Designing a minibinder against a bacterial short-chain dehydrogenase

The binder covers a surface of this bacterial short-chain dehydrogenase where a beta strand runs between two helices. Exposed hydrophobic side chains there are mixed with glutamines and charged residues.

Target sequence: MYNLNGKVAIVTGAGGRNGIGRAIATRLAQEGADVVVTDIEQSLDAIRPEDLQAGWQGLPSVVAEIEAMGRQSLGLFSDVSDSAQVDVMVGQVLAKFGHIDILVNNAGSRPGRDRVPVIELEEDAFDEVMRVNVRGTYLCSRAVARHLVERGGPGKIISISSGAGKRGIARYAVYCASKFAIVGFTQALAQELAPQRINVNAICPGLVDTERVDFIAAALVPEGQSSQEHRAMMIQERNLRVPLGRVAAGDDIARMAAFLASSESDYMTGLSISVSGGAEMN

Starting binder, 93 residues: SFELTEEEAKEVLELRKKAAKNKKSYSFAVNLKIGDGLYSLIENKEGKLVLLFFSGKKKIDDSVVKVYNKGYDEKGLEKIKKAVEEIVEKREK

Folding the sequences together gives this model.
């Protein structure tokens, strides 16, 4: 257990029941942080039927989980790619808590129309991925970094990239581009913020069994299969190919995020760390 | 931004409680469009109400306000808006 008592964290894209963002947000709260969680409002329209049946309400449910641990929380619907909304979000966090110590950039575009060969990739599908993943990381990092620099640090900025940020994958061209961009952005920002003892790192997950896998399966399903069948086949294949024998859960990523949020990682900055069960070793 | 006095906060807190759909609503800001600006009513860590004003380069439209206020009844939000407008006008004198 790390000690994050007195820390305030922001975790973007946190509204999915099985998502990385919720896993990180709840883990940071378990470690003692007060945690602000954000998502786009449209995330409420994308809750899976089985999650609705379990009583999942999206972002409000994450807030409730954090508060049940005895921590303070704030739920904010914010589009990370909109500078006005990001500035409002940061201002609201500062008004409630007085400071921000940890930013986790986890919000990302939904897989779908971007999972095609480049010669079939529409400009608006390209732009959506770049806008959310790259611009969103930039805007949130800029707003939080301004606060951290103004107070003289220290602080932690953690961005969720991917194994696709280290190696290209057919039919994932713009997703890969966006995740490589996060790796490069992380390195540059880490150098700029190091004098203020602000660490900037990325996590590169492998496949994580989340709601996003539903959308990936639907985007990639071959003719003659259901997307549900294809989803199951994707998971089975990855379980066999991952050296540790299973796809990740959100908690596997949350453990690394908690370490990078803690003082135990103070000498680590500018890194992009694979958390993939051995599927990616760079 | 500014902290509300105990007198100012008493009425606004009661109105917020009546407007809230459930306890989870208290962990979301109350957002109010007053003129061209966005005002956010936030309860800080000490339990004091803070009124935060935003005037950005982009105009904040009604859709942004509705997104932020999903935990609150619309009629109750109008009552809160009127109370906050009076506080803001009084302080601008």
């Amino acid at each position: 257990m790390y000690n994050l008592n007195g820390k305030v964290a922001i975790v973007t894209g946190a509204g999915g029941r099985n998502g990385i963002g919720r896993a990180i947000a709840t883990r940071l709260a378990q470690e003692g942080a007060d945690v602000v969680v954000t998502d786009i409002e449209q995330s409420l329209d994308a809750i899976r039927p089985e999650d609705l049946q379990a009583g999942w309400q999206g972002l409000p449910s994450v807030v409730a989980e954090i508060e049940a641990m005895g921590r303070q929380s704030l739920g904010l619907f914010s589009d990370v790619s909109d500078s006005a909304q990001v500035d409002v979000m940061v201002g609201q966090v500062l008004a409630k808590f007085g400071h921000i110590d940890i930013l986790v950039n986890n919000a990302g575009s939904r897989p779908g129309r971007d999972r095609v060969p480049v010669i079939e990739l529409e400009e608006d599908a390209f732009d959506e991925v770049m806008r959310v993943n790259v611009r969103g990381t930039y805007l949130c990092s800029r707003a939080v970094a301004r606060h951290l620099v103004e107070r003289g640090g220290p602080g932690k900025i953690i961005s969720i990239s991917s194994g696709a940020g280290k190696r290209g994958i057919a039919r994932y061209a713009v997703y890969c581009a966006s995740k490589f961009a996060i790796v490069g952005f992380t390195q540059a920002l880490a150098q700029e913020l190091a004098p203020q003892r602000i660490n900037v790192n990325a996590i590169c997950p492998g496949l994580v069994d989340t709601e996003r896998v539903d959308f990936i399966a639907a985007a990639l399903v071959p003719e003659g299969q259901s997307s549900q069948e294809h989803r199951a086949m994707m998971i089975q294949e990855r379980n066999l190919r991952v050296p540790l024998g299973r796809v990740a859960a959100g908690d596997d990523i949350a453990r690394m995020a908690a370490f990078l949020a803690s003082s135990e990682s103070d000498y680590m900055t500018g890194l992009s760390i694979s958390v993939s069960g051995g599927a990616e070793m760079n | 931004s500014f902290e509300l006095t105990e007198e100012e906060a008493k009425e606004v807190l009661e109105l917020r409680k009546k407007a809230a759909k459930n306890k989870k609503s208290y962990s979301f800001a109350v957002n109010l469009k007053i003129g061209d600006g966005l005002y956010s009513l936030i309860e800080n860590k000490e339990g004091k109400l803070v009124l935060l004003f935003f005037s950005g380069k982009k105009k904040i439209d009604d859709s942004v306000v509705k997104v932020y206020n999903k935990g609150y009844d619309e009629k109750g939000l109008e009552k809160i808006k009127k109370a906050v407008e009076e506080i803001v006008e009084k302080r601008e004198k």

The target's strand carries Leu74, Gly75 and Phe77. Pro60, Val63 and Glu67 lie on one side, and the helix bearing Val88, Gln92, Ala95 and Lys96 on the other. All structures and effects described here come from computation, and none was measured experimentally. Each mutant is compared with its parent, the best design up to that point.

1. Leu38Trp + Ile42Ala + Asn44Gln + Lys45Asn comes out far behind in the prediction. In the parent, the binder's second strand lays Leu38 against target Val88 and Ile42 against target Gln92, Ala95 and Lys96, while Lys45 forms a salt bridge with target Asp34. The mutant cannot be placed reliably. Lost hydrophobic contact, lost charge and the bulk of tryptophan could each contribute, and the starting design remains the parent.

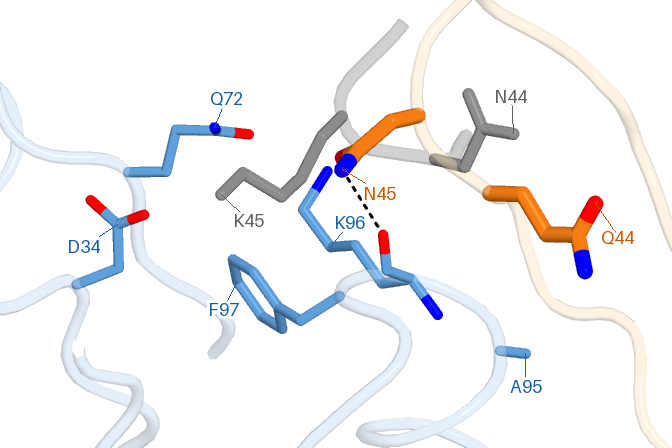
Binder changes Lys45Asn and Asn44Gln with target Asp34, Lys96 and Phe97; in the close-ups, old side chains are gray, new ones orange and target residues blue. Each close-up shows one of several predicted models, with close polar atoms joined by dashes; the discussion ignores those that don't recur across predictions.

2. With Lys24Phe + Ser40His + Asn44Ser, predicted binding is much weaker. The parent's Lys24 rests on target Pro60, Ser40 hydrogen bonds to target Gln92, and Asn44 leans on target Lys96. No dependable complex emerges for the mutant. Histidine may be too large to reproduce the serine's close hydrogen bond, though the other changes may matter as much.

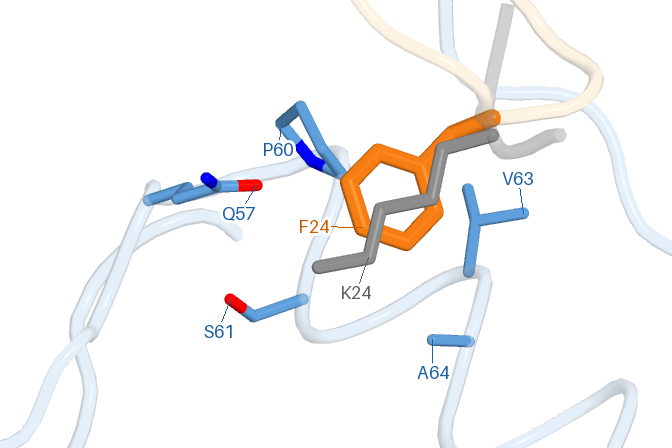
Lys24Phe near target Gln57, Pro60 and Val63.

3. Asn44Gln + Leu52Phe + Phe54Met is predicted to be severely damaging. Binder Leu52 and Phe54 originally cover target Val88, Gly91 and Ala95, a stretch of helix whose small side chains allow a close approach. The mutant's position is uncertain, but a rigid ring at 52 could plausibly hold the binder away from that helix.

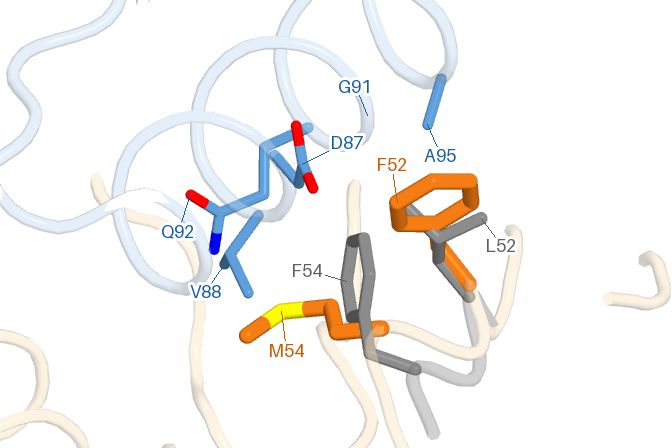
Phe54Met and Leu52Phe, overlaid on the parent's pose, with target Val88, Gly91 and Ala95.

4. Ser27Gln + Phe28Leu + Asn44Arg + Lys70Met also falls well behind in the prediction. The parent's loop grips the edge of the target's sheet: Ser27 hydrogen bonds to target Glu67 and pairs its backbone with target Gly75, while Phe28 spreads over target Pro60, Val63, Gly75 and Phe77. No credible arrangement is found for the mutant. Leucine would probably fill less of that patch, and arginine would bring positive charge beside target Lys96.

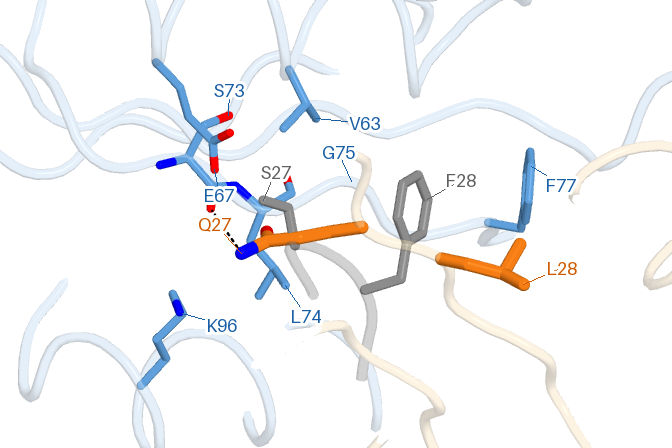
Ser27Gln and Phe28Leu with target Val63, Glu67, Gly75 and Phe77.

5. Predicted binding drops sharply for Leu38Asp + Glu43Asn + Lys45Glu + Val64Met. The model leaves the mutant's placement unresolved, but the parent suggests two liabilities. Aspartate at 38 would put a charge against hydrophobic target Val88, and glutamate at 45 would replace the attraction to target Asp34 with repulsion. Binder Glu43 bonds to target Lys96 through its backbone, so its side chain may matter less.

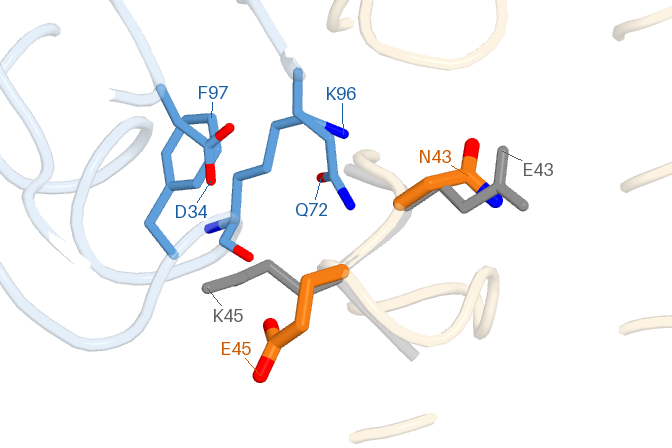
Lys45Glu and Glu43Asn, overlaid on the parent's pose, with target Asp34, Lys96 and Phe97.

6. Ile42Tyr + Glu43Phe + Lys45Glu + Tyr68Met trails the parent by a wide margin in the prediction. It repeats the charge reversal near target Asp34, removes the binder ring that meets target Phe77, and puts a large aromatic where Ile42 fits against target Gln92, Ala95 and Lys96. Crowding at that helix is possible, but without a trustworthy complex the cause stays open.

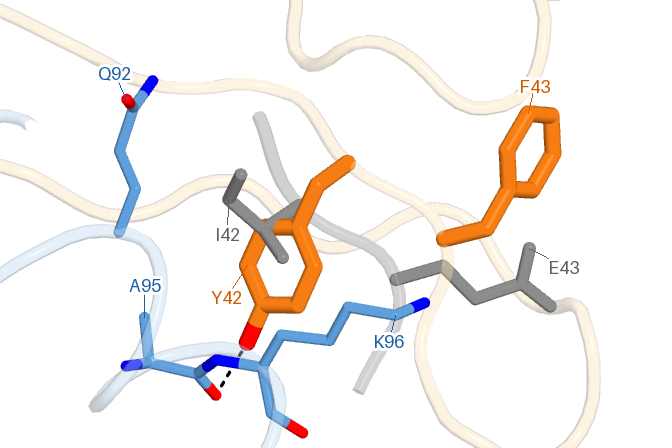
Ile42Tyr and Glu43Phe beside target Gln92, Ala95 and Lys96.

7. For Arg16Leu + Gly35Glu + Leu38Tyr + Ile42Gln, predicted binding is weaker. Binder Arg16 and Gly35 have no lasting contact with the target, whereas Leu38 and Ile42 both present aliphatic surfaces to its helix. Longer, more polar replacements may suit target Val88 and Ala95 poorly, although this mutant's binding geometry is also undetermined.

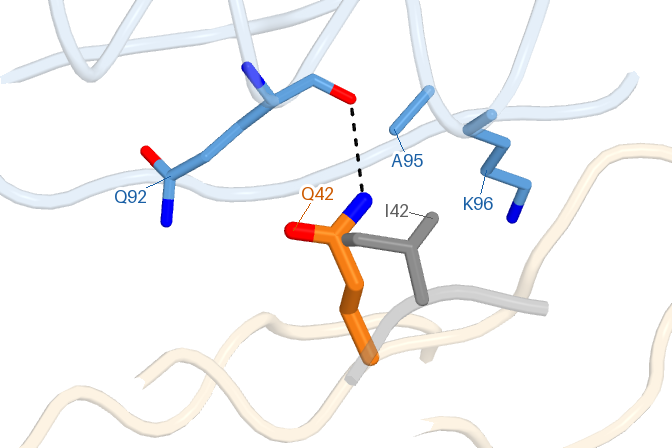
Ile42Gln with target Gln92, Ala95 and Lys96.

8. Phe28Trp + Leu38Val + Val64Ala is predicted to do substantial damage. All three side chains stay hydrophobic, yet the model finds no convincing fit, which suggests that shape matters too. Tryptophan may overfill the space between target Pro60 and Phe77, and valine may fall short of target Val88. The parent's Val64 only grazes target Gln85.

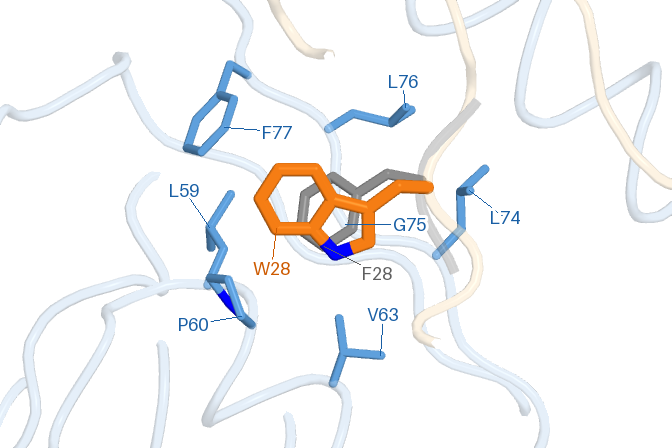
Phe28Trp among target Pro60, Val63, Gly75 and Phe77.

9. The prediction puts Phe28Ile + Ile42Val + Val67Ser a long way behind. Binder Phe28 and Val67 both touch target Phe77 in the parent, so the mutant takes hydrophobic surface away from that ring on two fronts. Its placement is unreliable. Every replacement of Phe28 so far has come with a large loss, consistent with a preference for a flat ring of that size.

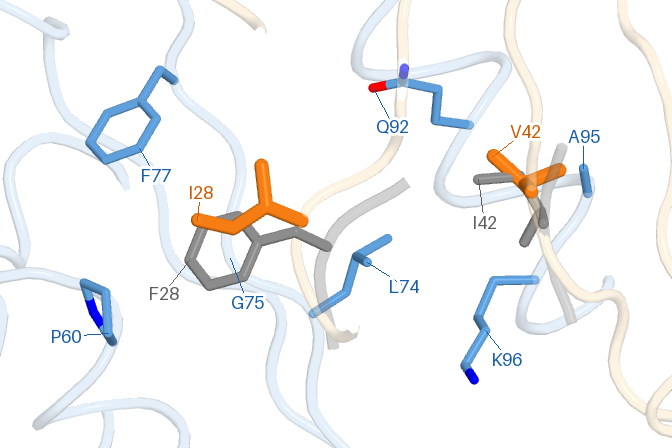
Phe28Ile and Ile42Val with target Pro60, Phe77, Gln92 and Ala95.

10. With Ala29Pro + Ile42Val + Lys57Ser + Val67Lys, predicted binding is much stronger. Where Ala29 only brushed the target, proline sits against target Leu74 and Leu76, and it may also stiffen the binder's loop. Val42 keeps the isoleucine's partners, so that change alone is unlikely to explain the previous mutant's loss. Lys67 gives up target Phe77 but stays against Glu41, where a positive charge should be welcome, and Ser57 makes no persistent contact. Binder Phe28 now reaches target Leu59, and binder Ile60 meets target Ala84 and Gln85. The four changes share the credit and are carried forward as the new parent.

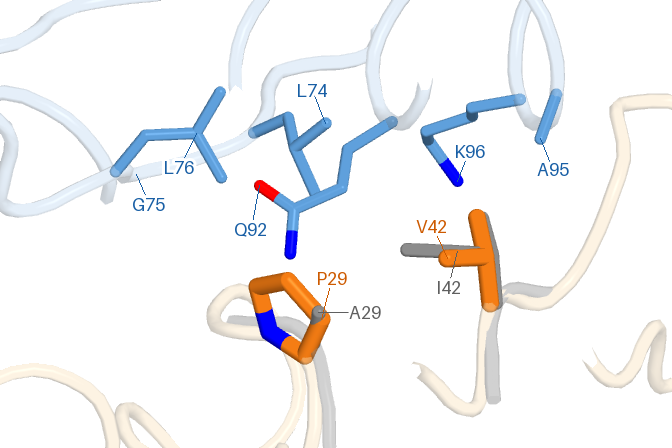
Ile42Val and Ala29Pro with target Leu74, Leu76, Gln92 and Ala95.

11. Phe28Leu + Lys67Val + Ile80Val comes out far behind this parent in the prediction. It shrinks the binder side chain spanning target Leu59, Pro60, Val63, Gly75 and Phe77, and removes the lysine beside target Glu41. Binder Ile80 lies off the interface. No well-defined complex results, and either of the first two changes could be responsible.

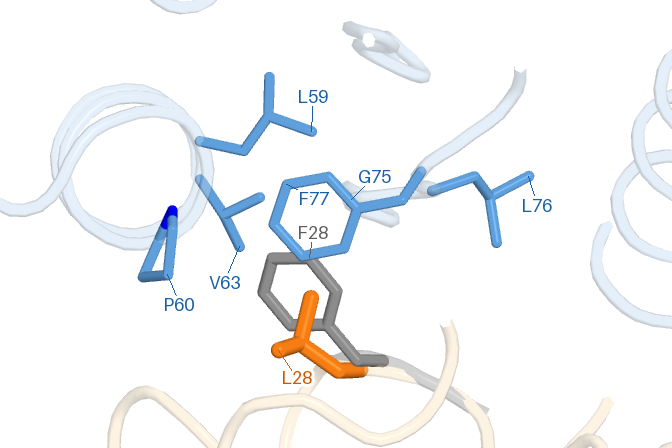
Phe28Leu with target Leu59, Pro60, Val63 and Phe77.

12. Pro29Asp + Val42Asn + Leu52Phe + Lys67Arg is predicted to be highly damaging. The parent's Pro29 faces target Leu74 and Leu76, and its Val42 and Leu52 both touch target Ala95. Aspartate and asparagine would have to shed water to occupy these largely nonpolar sites. That is a reasonable explanation, though the mutant's orientation cannot be established.

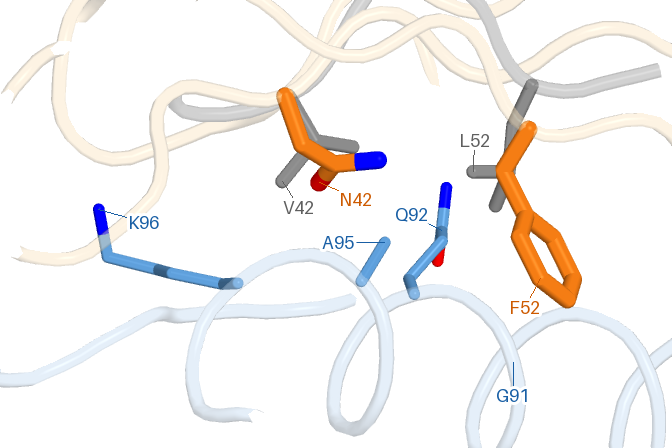
Val42Asn and Leu52Phe with target Gly91, Gln92, Ala95 and Lys96.

13. Predicted binding is far weaker for Glu43Leu + Leu52Trp + Lys67Arg. Binder Leu43 preserves the backbone hydrogen bond to target Lys96, and Trp52 even adds one to the backbone of target Gly91 while touching Leu94 and Ala95. However, both Trp52 and binder Val42 lose contact with target Gln92, Arg67 merely skims target Glu41, and binder Lys70 loses its hydrogen bond to the backbone of target Gln42. The new bond apparently does not make up for a looser fit nearby.

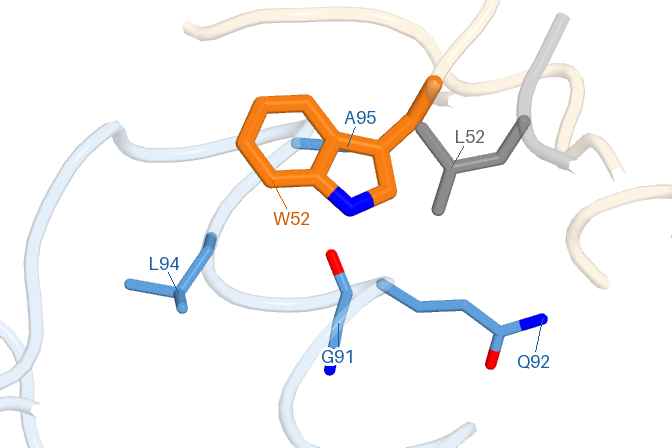
Leu52Trp with target Gly91, Gln92, Leu94 and Ala95.

14. Pro29Ile + Lys67Arg + Lys70Glu loses heavily to the parent in the prediction. Binder Lys70 had lain against target Phe77 and formed a salt bridge with target Glu41; glutamate keeps neither interaction and probably repels Glu41. Arg67 moves from target Glu41 to Phe77, and Ile29 trades target Leu76 for Gln92. The whole binder shifts, pulling its Lys24 off target Gln57 and Pro60 and breaking the hydrogen bond from its Ser27 to target Glu67.

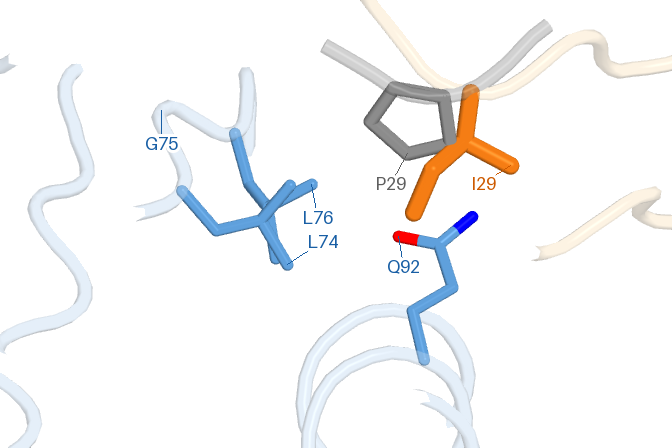
Pro29Ile with target Leu74, Leu76 and Gln92.

15. Lys18Glu + Phe54Gln + Tyr68Met comes out ahead in the prediction. Gln54 gives up the phenylalanine's contact with target Gly91 but stays against target Val88 and hydrogen bonds to its backbone. Met68 also meets Val88, whereas the tyrosine touched target Phe77. Binder Pro29 and Ser40 gain contact with target Gln92, and Glu18 stays clear of the interface. A closer fit along the target's helix may explain the gain, although no single change is isolated. Tyr68Met, also present in mutant 6, is evidently tolerated in this setting. All three changes pass into the new parent.

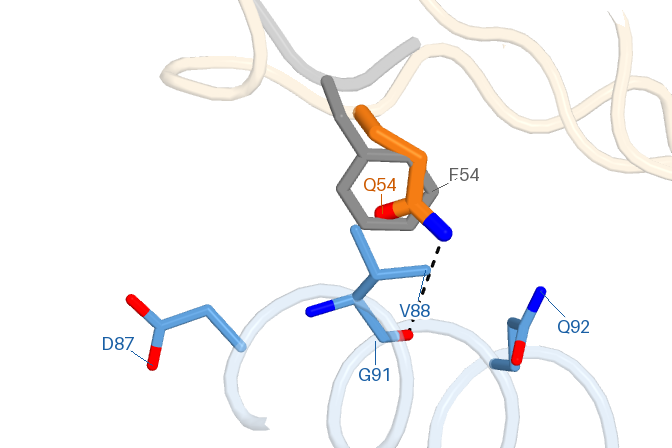
Phe54Gln with target Asp87, Val88, Gly91 and Gln92.

16. With Lys24Pro + Pro29Glu + Gln54Asn + Val64Ala, predicted binding weakens greatly. Pro24 no longer reaches target Gln57, and Glu29 keeps target Leu74 and Leu76 but loses Gln92. Binder Ser27 loses its bonds to target Glu67 and Gly75, and Phe28 leaves target Val63, suggesting that moving the proline distorts this loop. Asn54 still touches target Val88 but seems too short for the backbone hydrogen bond, while Ala64 retains target Gln85. The parent stands.

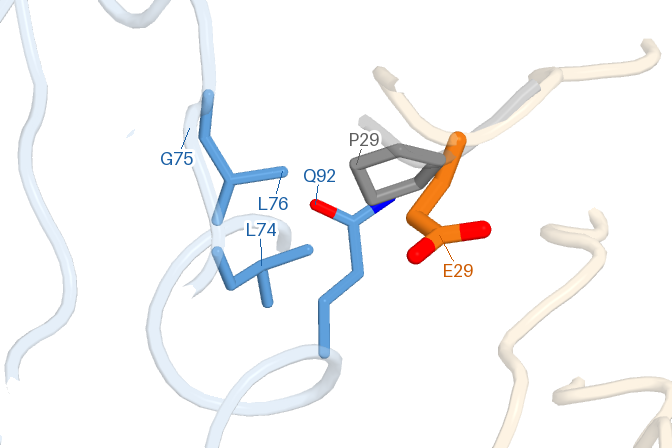
Pro29Glu with target Leu74, Gly75, Leu76 and Gln92.

The best design is mutant 15, which carries Lys18Glu + Ala29Pro + Ile42Val + Phe54Gln + Lys57Ser + Val67Lys + Tyr68Met. It comes out far ahead of the start in the prediction, with a confidently modelled interface.

Final binder: SFELTEEEAKEVLELRKEAAKNKKSYSFPVNLKIGDGLYSLVENKEGKLVLLFQSGSKKIDDSVVKKMNKGYDEKGLEKIKKAVEEIVEKREK

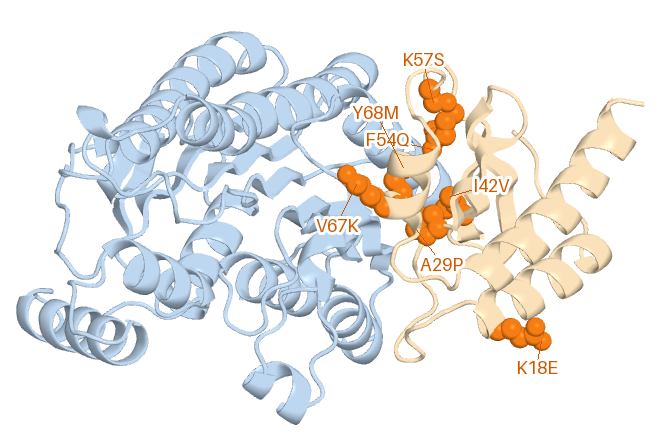
The final complex, with the target in pale blue, the binder in pale orange and side chains that differ from the start as orange spheres.

Because changes always came in groups, preferences at individual positions are inferences. At the target's strand, the predictions favor a binder loop with Ser27 bonding to target Glu67 and Gly75, Phe28 filling the patch from target Leu59 to Phe77, and Pro29 covering target Leu74 and Leu76.

Along the target's helix, they favor modest aliphatic side chains at binder positions 38, 42 and 52, with Met68 against target Val88. Polar groups fit where they have partners: binder Asn31 and Ser40 at target Gln92, and Gln54 at the backbone of target Val88. Binder residues 43 and 45 hold target Lys96 through their backbones. Near target Glu41, the predictions favor lysines at binder positions 67 and 70, the latter making the salt bridge.

In the binder, they argue against replacing Phe28 or Pro29, large aromatics at 38, 42 or 52, arginine at 67, and acidic side chains facing either the target's hydrophobic patches or its Asp34 and Glu41.